Changing a minibinder against a phage connector protein

The starting design was a 70-residue minibinder with three helices, two of which lay against its target, a phage gp6-like head-tail connector protein from Vibrio.

Target sequence: MLDLVKVKNQCSIDDDITEHDQQLTLYLSAAKRAVENYLNRPVYWTQEEVPQDPELVPENAFVAREDTELAVLLLIGHWFAHREAVTENSVKTLPLGVSFLLDFDRDINL

Starting design: SYREEMVRYAIDGLRDMLAKLRAGEATRTEYEELKQAITMFMALYPSFFTEGSAREIRDLIAQADAVVAQ

Here is the predicted structure of the unmutated complex.
């Protein structure tokens, strides 16, 4: 599962160093949103998040896999390494490696 | 299938990147980000790749590594 421990490991930050925790929590939230927007589908990040009533589950819902989570971690690592502010503009374009992991799960309607 | 599409996408992506690196049209950073994603994906799902496709990917990476080292 995605958690702050995995995020800090991706950014090469020791667990006992907490000065970035608030910023990394923001990056995690923003990265999940960027992936959801790129996939163009509702995303459940754990199986437990999926409603038991199938009428409440959107038709194109996507349950995150390990490679989806990897894309999130790579994106956070990219932002942290480049010290970019998380903004709507910075979430519009994904690094090529992140899009590689996500492209075949996109809901692209033409 | 998803497996075949991902393998083909990885190979095509590396071929395109190698051509761009040789033409001076891509940066080392852009290459390294793609390499990291493909390498980690192969570690997650080794069964997606045949001996042939894995060898082709390693060969493309070796060629691209040589270009960026110059």

All structures and binding outcomes here were predicted by computer, and none was measured.

From the binder's first helix, Y2, E5, M6, Y9 and A10 gathered around target F100 and F104. The second helix covered a hydrophobic stretch that included target L70, L74, L96, G97 and L101. Hydrogen bonds joined binder Y2 to target R65 and D67, binder Y9 to target D103, binder E33 to target H78, and binder Y45 to target D67. Each mutant was made from the best design so far, the parent sequence, and compared with it.

The first mutant carried D12E, in the first helix, and predicted binding was essentially unchanged. Neither aspartate nor the longer glutamate made lasting contact with the target, and the charge stayed the same. The starting design remained the parent sequence.

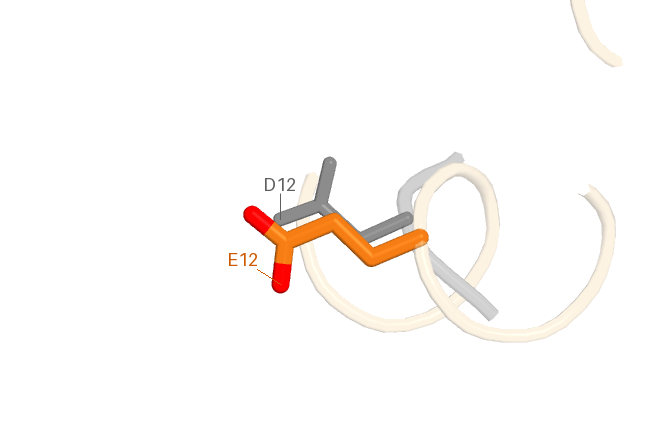
D12E is shown with the old side chain gray and the new one orange; target residues, blue in close-ups, are too distant to appear here. The close-ups each come from a single predicted structure, whose polar contacts are dashed; some don't hold up in repeat predictions, and the text doesn't count them.

R3H and Y9F, both in the first helix, greatly improved predicted binding. Position 3 had no stable contact before or after. Phenylalanine, which lacks tyrosine's hydroxyl, stayed against target F100 and F104 but gave up the contact and hydrogen bond with target D103. Binder Y2 also settled against target R65, while binder M6 left target F104. Both changes were carried forward.

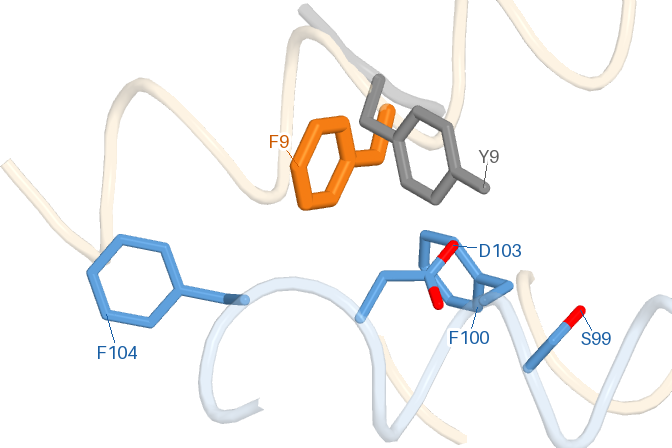
Y9F is shown with target S99, F100, D103 and F104.

F9Y put the tyrosine back while keeping H3, and gave a much poorer predicted binder. The hydrogen bond to target D103 returned, but binder Y2 lost its packing against target R65 and its hydrogen bond to target D67. This mutant isolated the value of F9, which was kept. The hydroxyl may have held the helix in a position that suited its other contacts less well.

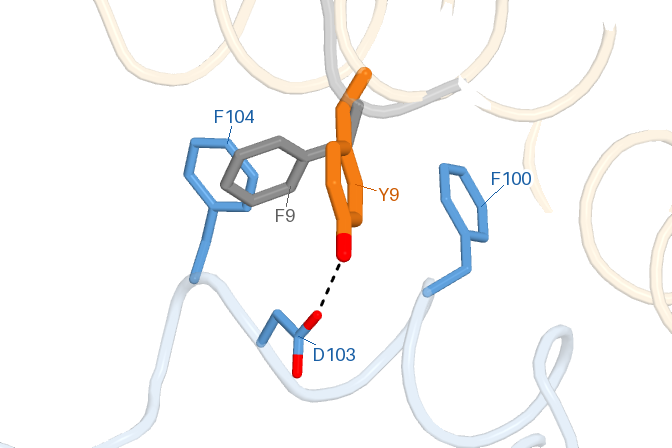
F9Y is shown with target F100, D103 and F104.

With L44K, in the second helix, predicted binding fell sharply. Leucine had rested against target E66 and D67, so a positive charge might have seemed a natural partner. However, the mutant could not be placed reliably on the target, leaving its contacts unknown. Perhaps nonpolar packing mattered more here than charge pairing. L44 stayed.

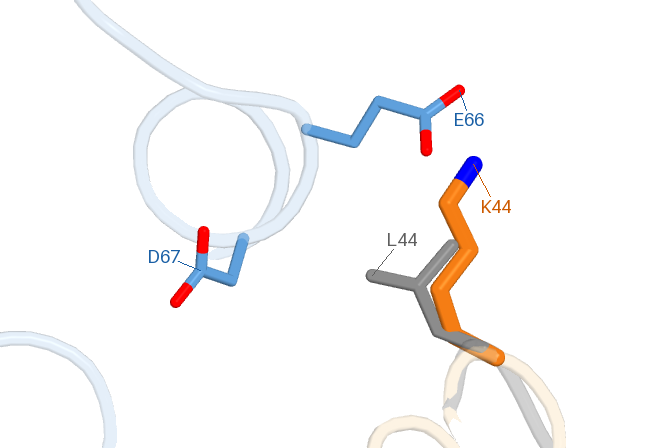
L44K is overlaid on the parent's pose beside target E66 and D67.

Y2F, near the start of the first helix, was expected to reduce affinity greatly. Tyrosine had touched target R65 and F104 and formed hydrogen bonds with target R65 and D67. No dependable complex emerged for the mutant, but since only the hydroxyl was removed, its polar contacts were probably important. The parent sequence kept Y2.

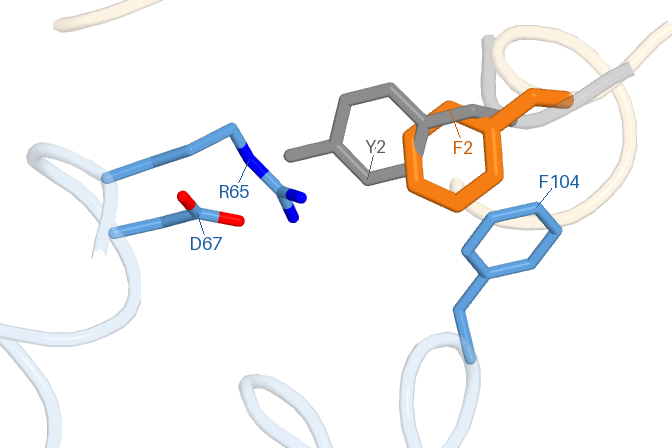
Y2F is overlaid on the parent's pose beside target R65, D67 and F104.

M40I, in the second helix, made a far poorer predicted binder and was dropped. Methionine had leaned on target L70, and the mutant's placement was uncertain. Isoleucine is also hydrophobic, but it branches near the backbone and may not have fitted where the flexible methionine did.

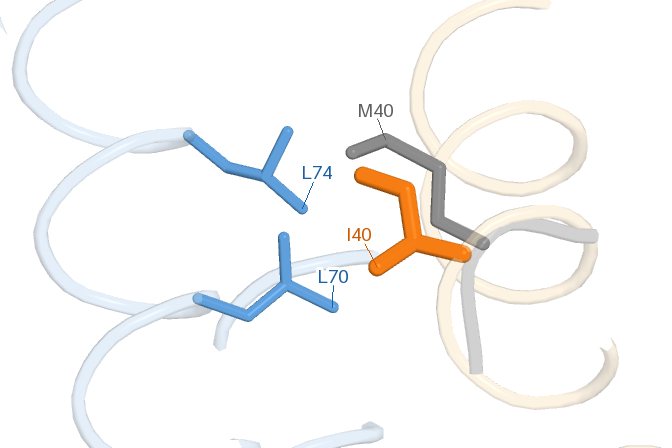
M40I is overlaid on the parent's pose beside target L70 and L74.

Pairing M6L in the first helix with Y45R in the loop after the second strongly reduced predicted binding. Binder M6 had contacted target F100, and binder Y45 had lain against target D67 and hydrogen-bonded to it. Arginine could in principle pair with that aspartate, but no reliable arrangement was found. Neither change could be blamed alone, and neither was kept.

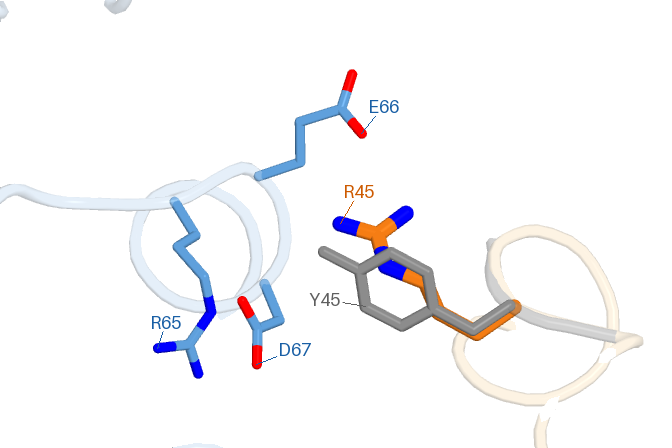
Y45R is overlaid on the parent's pose beside target R65, E66 and D67.

L44I and D59S together were expected to enhance affinity. Where leucine had touched target E66 and D67, isoleucine touched target E66 and L70, a plausibly better match for a nonpolar side chain. Position 59, in the third helix, had no lasting contact in either form. That made I44 the likelier contributor, although the two were not separated. Both entered the parent sequence.

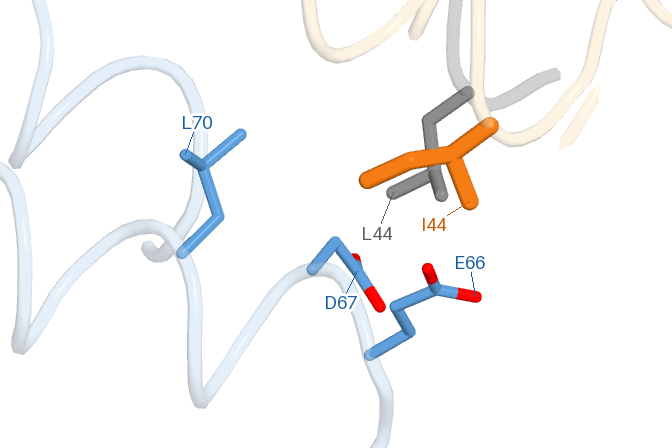
L44I is shown with target E66, D67 and L70.

E33V and L34K, neighbors in the second helix, lowered predicted binding by a wide margin. Binder E33 had hydrogen-bonded to target H78, and binder L34 had met target L96. The mutant had no trustworthy placement and was discarded. Losing a polar partner, putting a charge beside a leucine, or both could have been responsible.

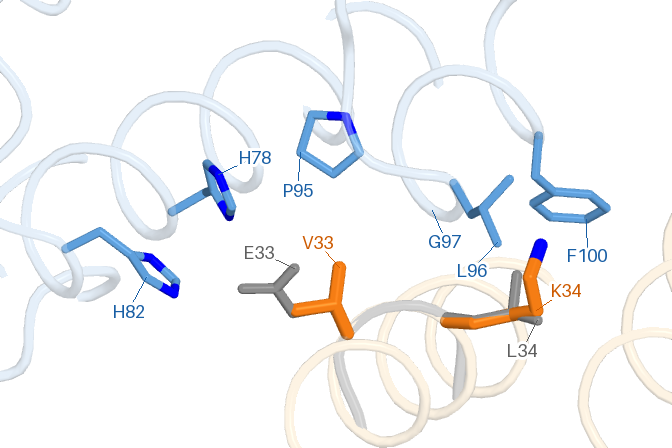
E33V and L34K are overlaid on the parent's pose beside target H78, H82, P95, L96, G97 and F100.

The mutant with E5Y and F9W in the first helix was a much poorer predicted binder. Y5 kept the contact with target F104 and added packing and a hydrogen bond to target D103. W9 still touched target F100, but reached target L96 in place of F104. The larger ring may have fitted badly, though either change could have caused the loss. Both were set aside.

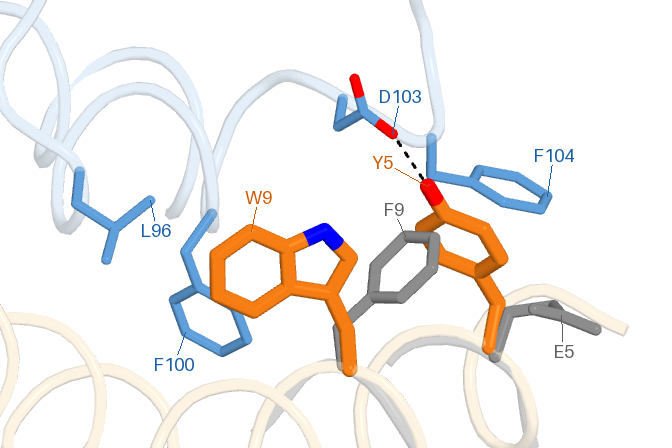
E5Y and F9W are shown with target L96, F100, D103 and F104.

Combining I44L with the loop change F48W greatly reduced predicted binding. Binder I44 had contacted target E66 and L70, whereas binder F48 had no persistent partner on the target. The mutant's position was too uncertain to reveal new contacts, and the parent sequence stood.

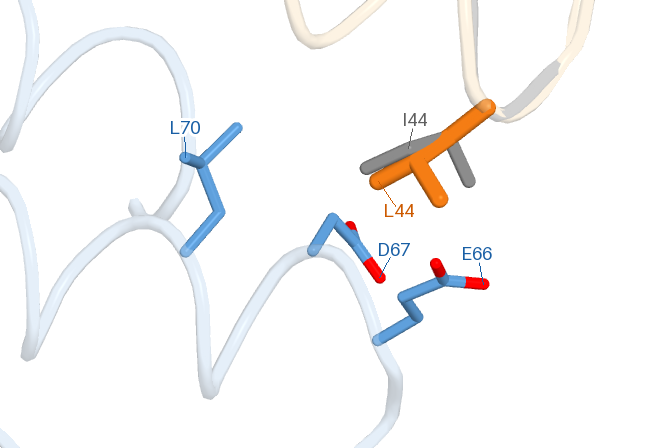
I44L is overlaid on the parent's pose beside target E66, D67 and L70.

I44L with A19R, in the first helix, was also expected to reduce affinity greatly. Binder A19 had been outside the interface, and again no reliable complex emerged. The shared change suggested a preference for isoleucine, which was kept. Still, earlier designs had accommodated L44, so the contacts did not explain so large a loss.

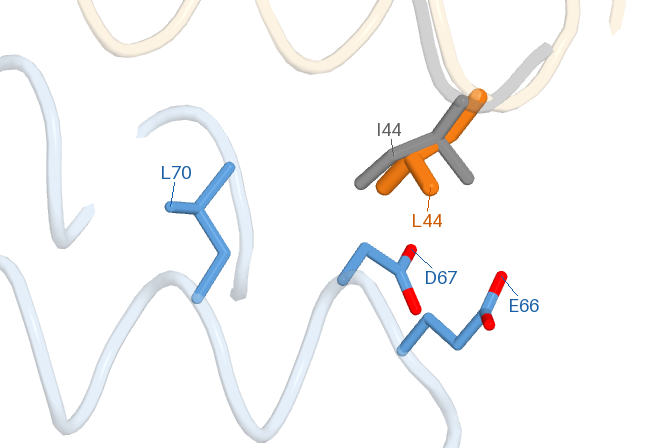
I44L is shown with target E66, D67 and L70.

With M40L and I44K, a turn apart in the second helix, predicted binding dropped steeply. Both original side chains had touched target L70, and the mutant could not be positioned with confidence. The result echoed the earlier changes at these positions without separating their effects, and neither was adopted.

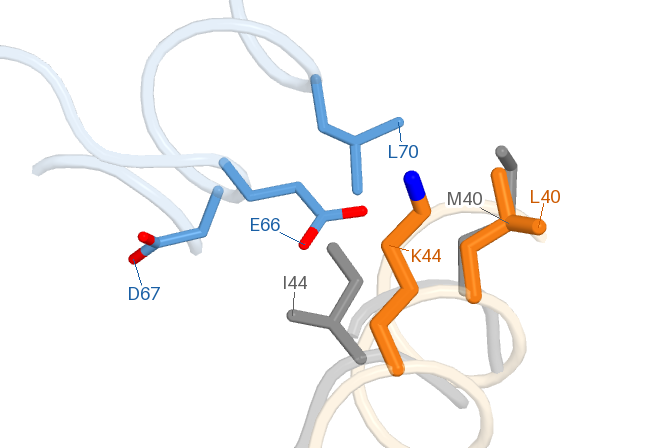
M40L and I44K are overlaid on the parent's pose beside target E66, D67 and L70.

A10M, in the first helix, produced a better predicted binder. Like alanine, methionine touched target F100, and its longer side chain may have filled the space there more fully. Other contacts shifted too. Binder M6 moved from target F100 to D67, and binder Y2 gained packing and a backbone hydrogen bond with target D67 while losing its hydrogen bond to target R65. Binder E33 lost its hydrogen bond to target H78. This mutant became the parent sequence.

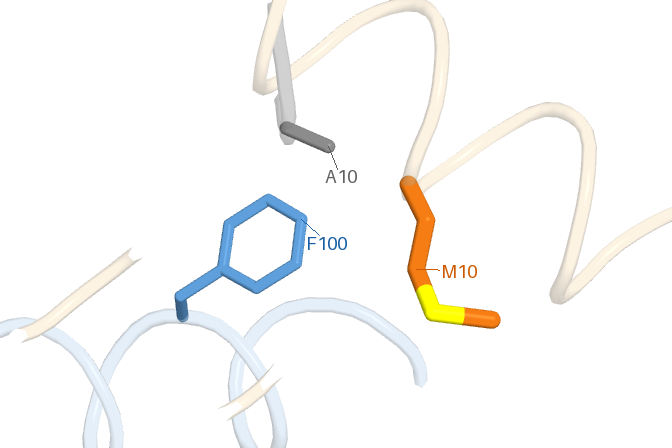
A10M is shown with target F100.

E33T reduced predicted binding severely. In the parent sequence, this second-helix glutamate now lay against target P95 and hydrogen-bonded to the backbone of target L96. Threonine may have been too short to do the same, though there was no dependable structure to check. E33 was retained.

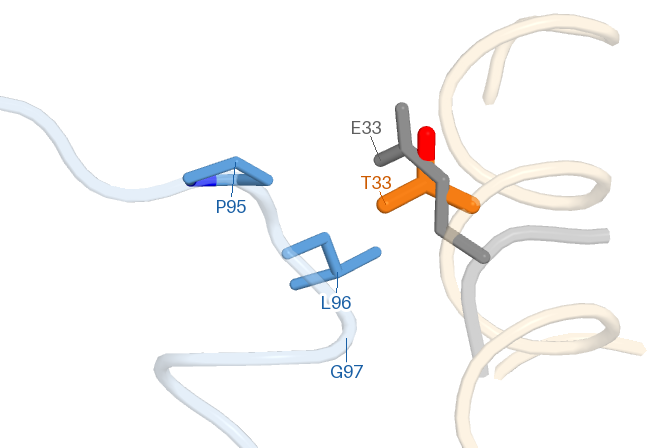
E33T is shown with target P95, L96 and G97.

S53N and A66R, both in the binder's third helix, left predicted binding about the same. Neither position engaged the target consistently before or after, and the changes were not carried forward.

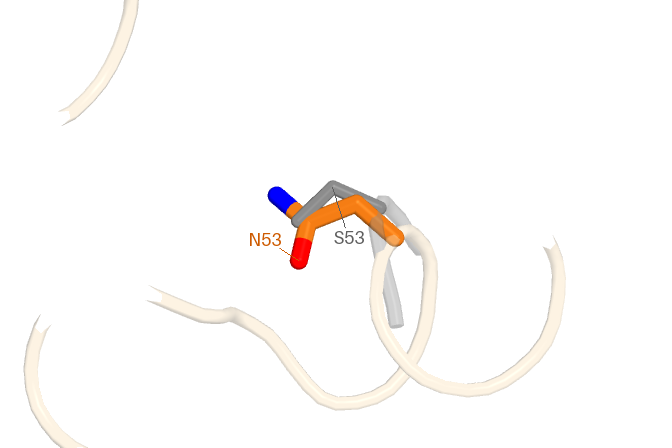
S53N is shown, with no target residue near enough to draw.

M6R, in the first helix, was expected to reduce affinity by a large amount. Methionine had rested against target D67 and F104. Arginine kept the F104 contact, formed salt bridges with target D67 and D105, and hydrogen-bonded to the backbone of target L101. It also brought its positive charge close to target R65, and binder Y2 lost its hydrogen bonds to target D67 while regaining one to R65. Those costs apparently outweighed the gains, and M6 stayed.

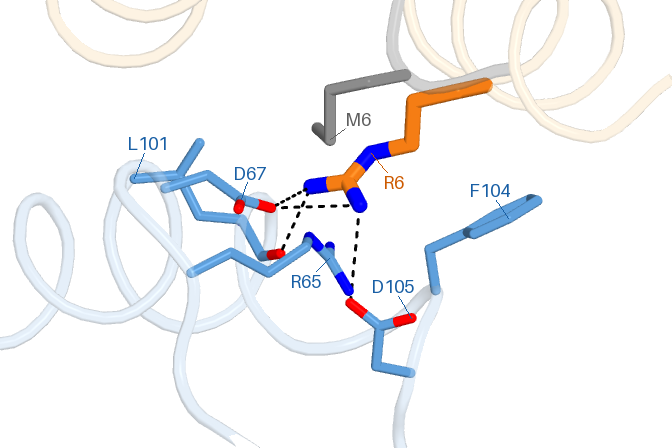
M6R is shown with target R65, D67, L101, F104 and D105.

F9S with A37K gave a far poorer predicted binder. Binder F9 had by then been touching target F100, D103 and F104, while binder A37, in the second helix, sat against target G97 and L101. The mutant had no clear placement and was dropped. Serine removed an aromatic ring and lysine probably crowded a tight spot, so either could have done the damage.

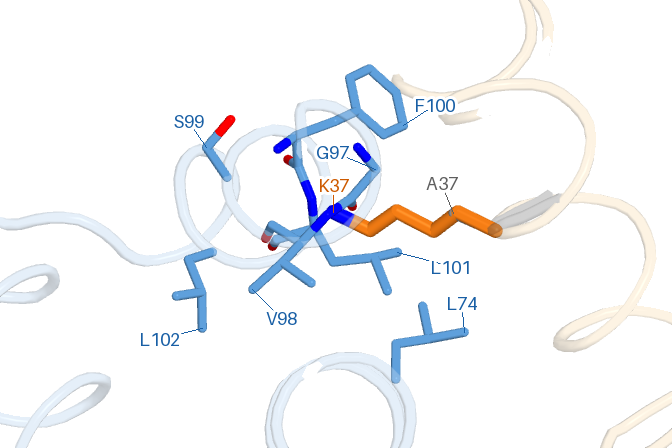
A37K is overlaid on the parent's pose beside target L74 and G97 through L102.

Q36W and F41M, in the second helix, reduced predicted binding, though less drastically. Tryptophan touched target L74, as glutamine had. Binder F41 had contacted target E66, D67 and L70, but methionine reached only L70. That smaller footprint was a possible cause, though the tryptophan could not be ruled out. Neither change was kept.

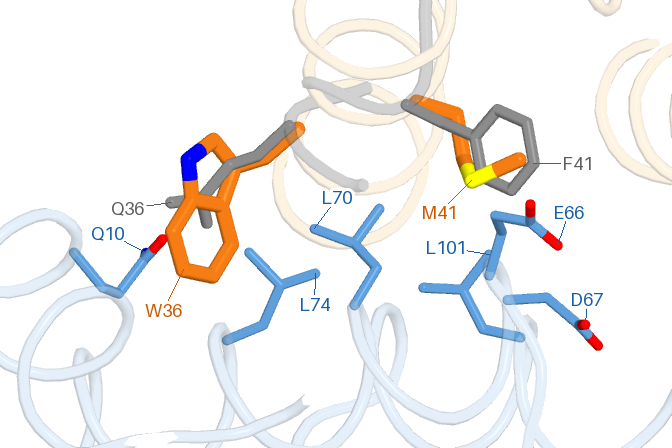
Q36W and F41M are shown with target Q10, E66, D67, L70, L74 and L101.

The best design overall was the A10M mutant, which also carried R3H, Y9F, L44I and D59S. Its predicted binding was greatly improved over the start, and its interface was modelled with confidence.

Final design: SYHEEMVRFMIDGLRDMLAKLRAGEATRTEYEELKQAITMFMAIYPSFFTEGSAREIRSLIAQADAVVAQ

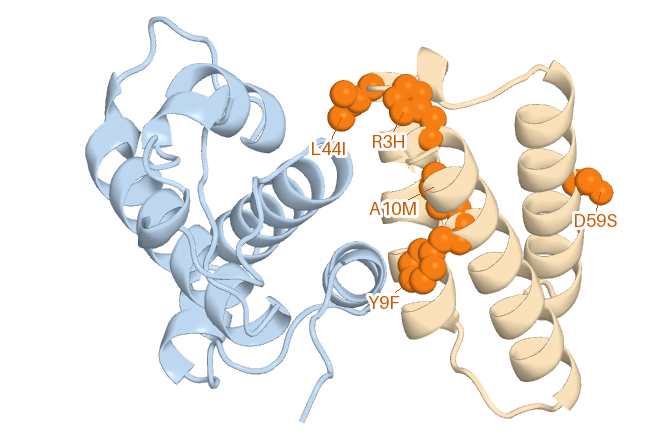
The final complex is shown with the target pale blue, the binder pale orange, and side chains that differ from the start as orange spheres.

Taken together, the predictions favored hydrophobic cover for target F100 and F104, supplied by binder M6, F9, M10, L34 and I38. The clearest preferences there were phenylalanine over tyrosine at position 9 and methionine over alanine at position 10. Along the second helix, they favored a flexible methionine at 40, near target L70 and L74. Paired changes suggested, less firmly, a small residue at 37, an aromatic ring at 41 and isoleucine at 44, although I44 had no persistent contact in the final complex.

Among polar contacts, the predictions favored tyrosine at binder position 2, hydrogen-bonded to target D67, and glutamate at 33, reaching the backbone of target L96. They argued against shortening that glutamate or removing that hydroxyl, and against adding lysine or arginine at the interface, even beside the target's acidic residues. Extra hydrogen bonds and salt bridges did not improve predicted binding when they came at the expense of the contacts made by binder Y2.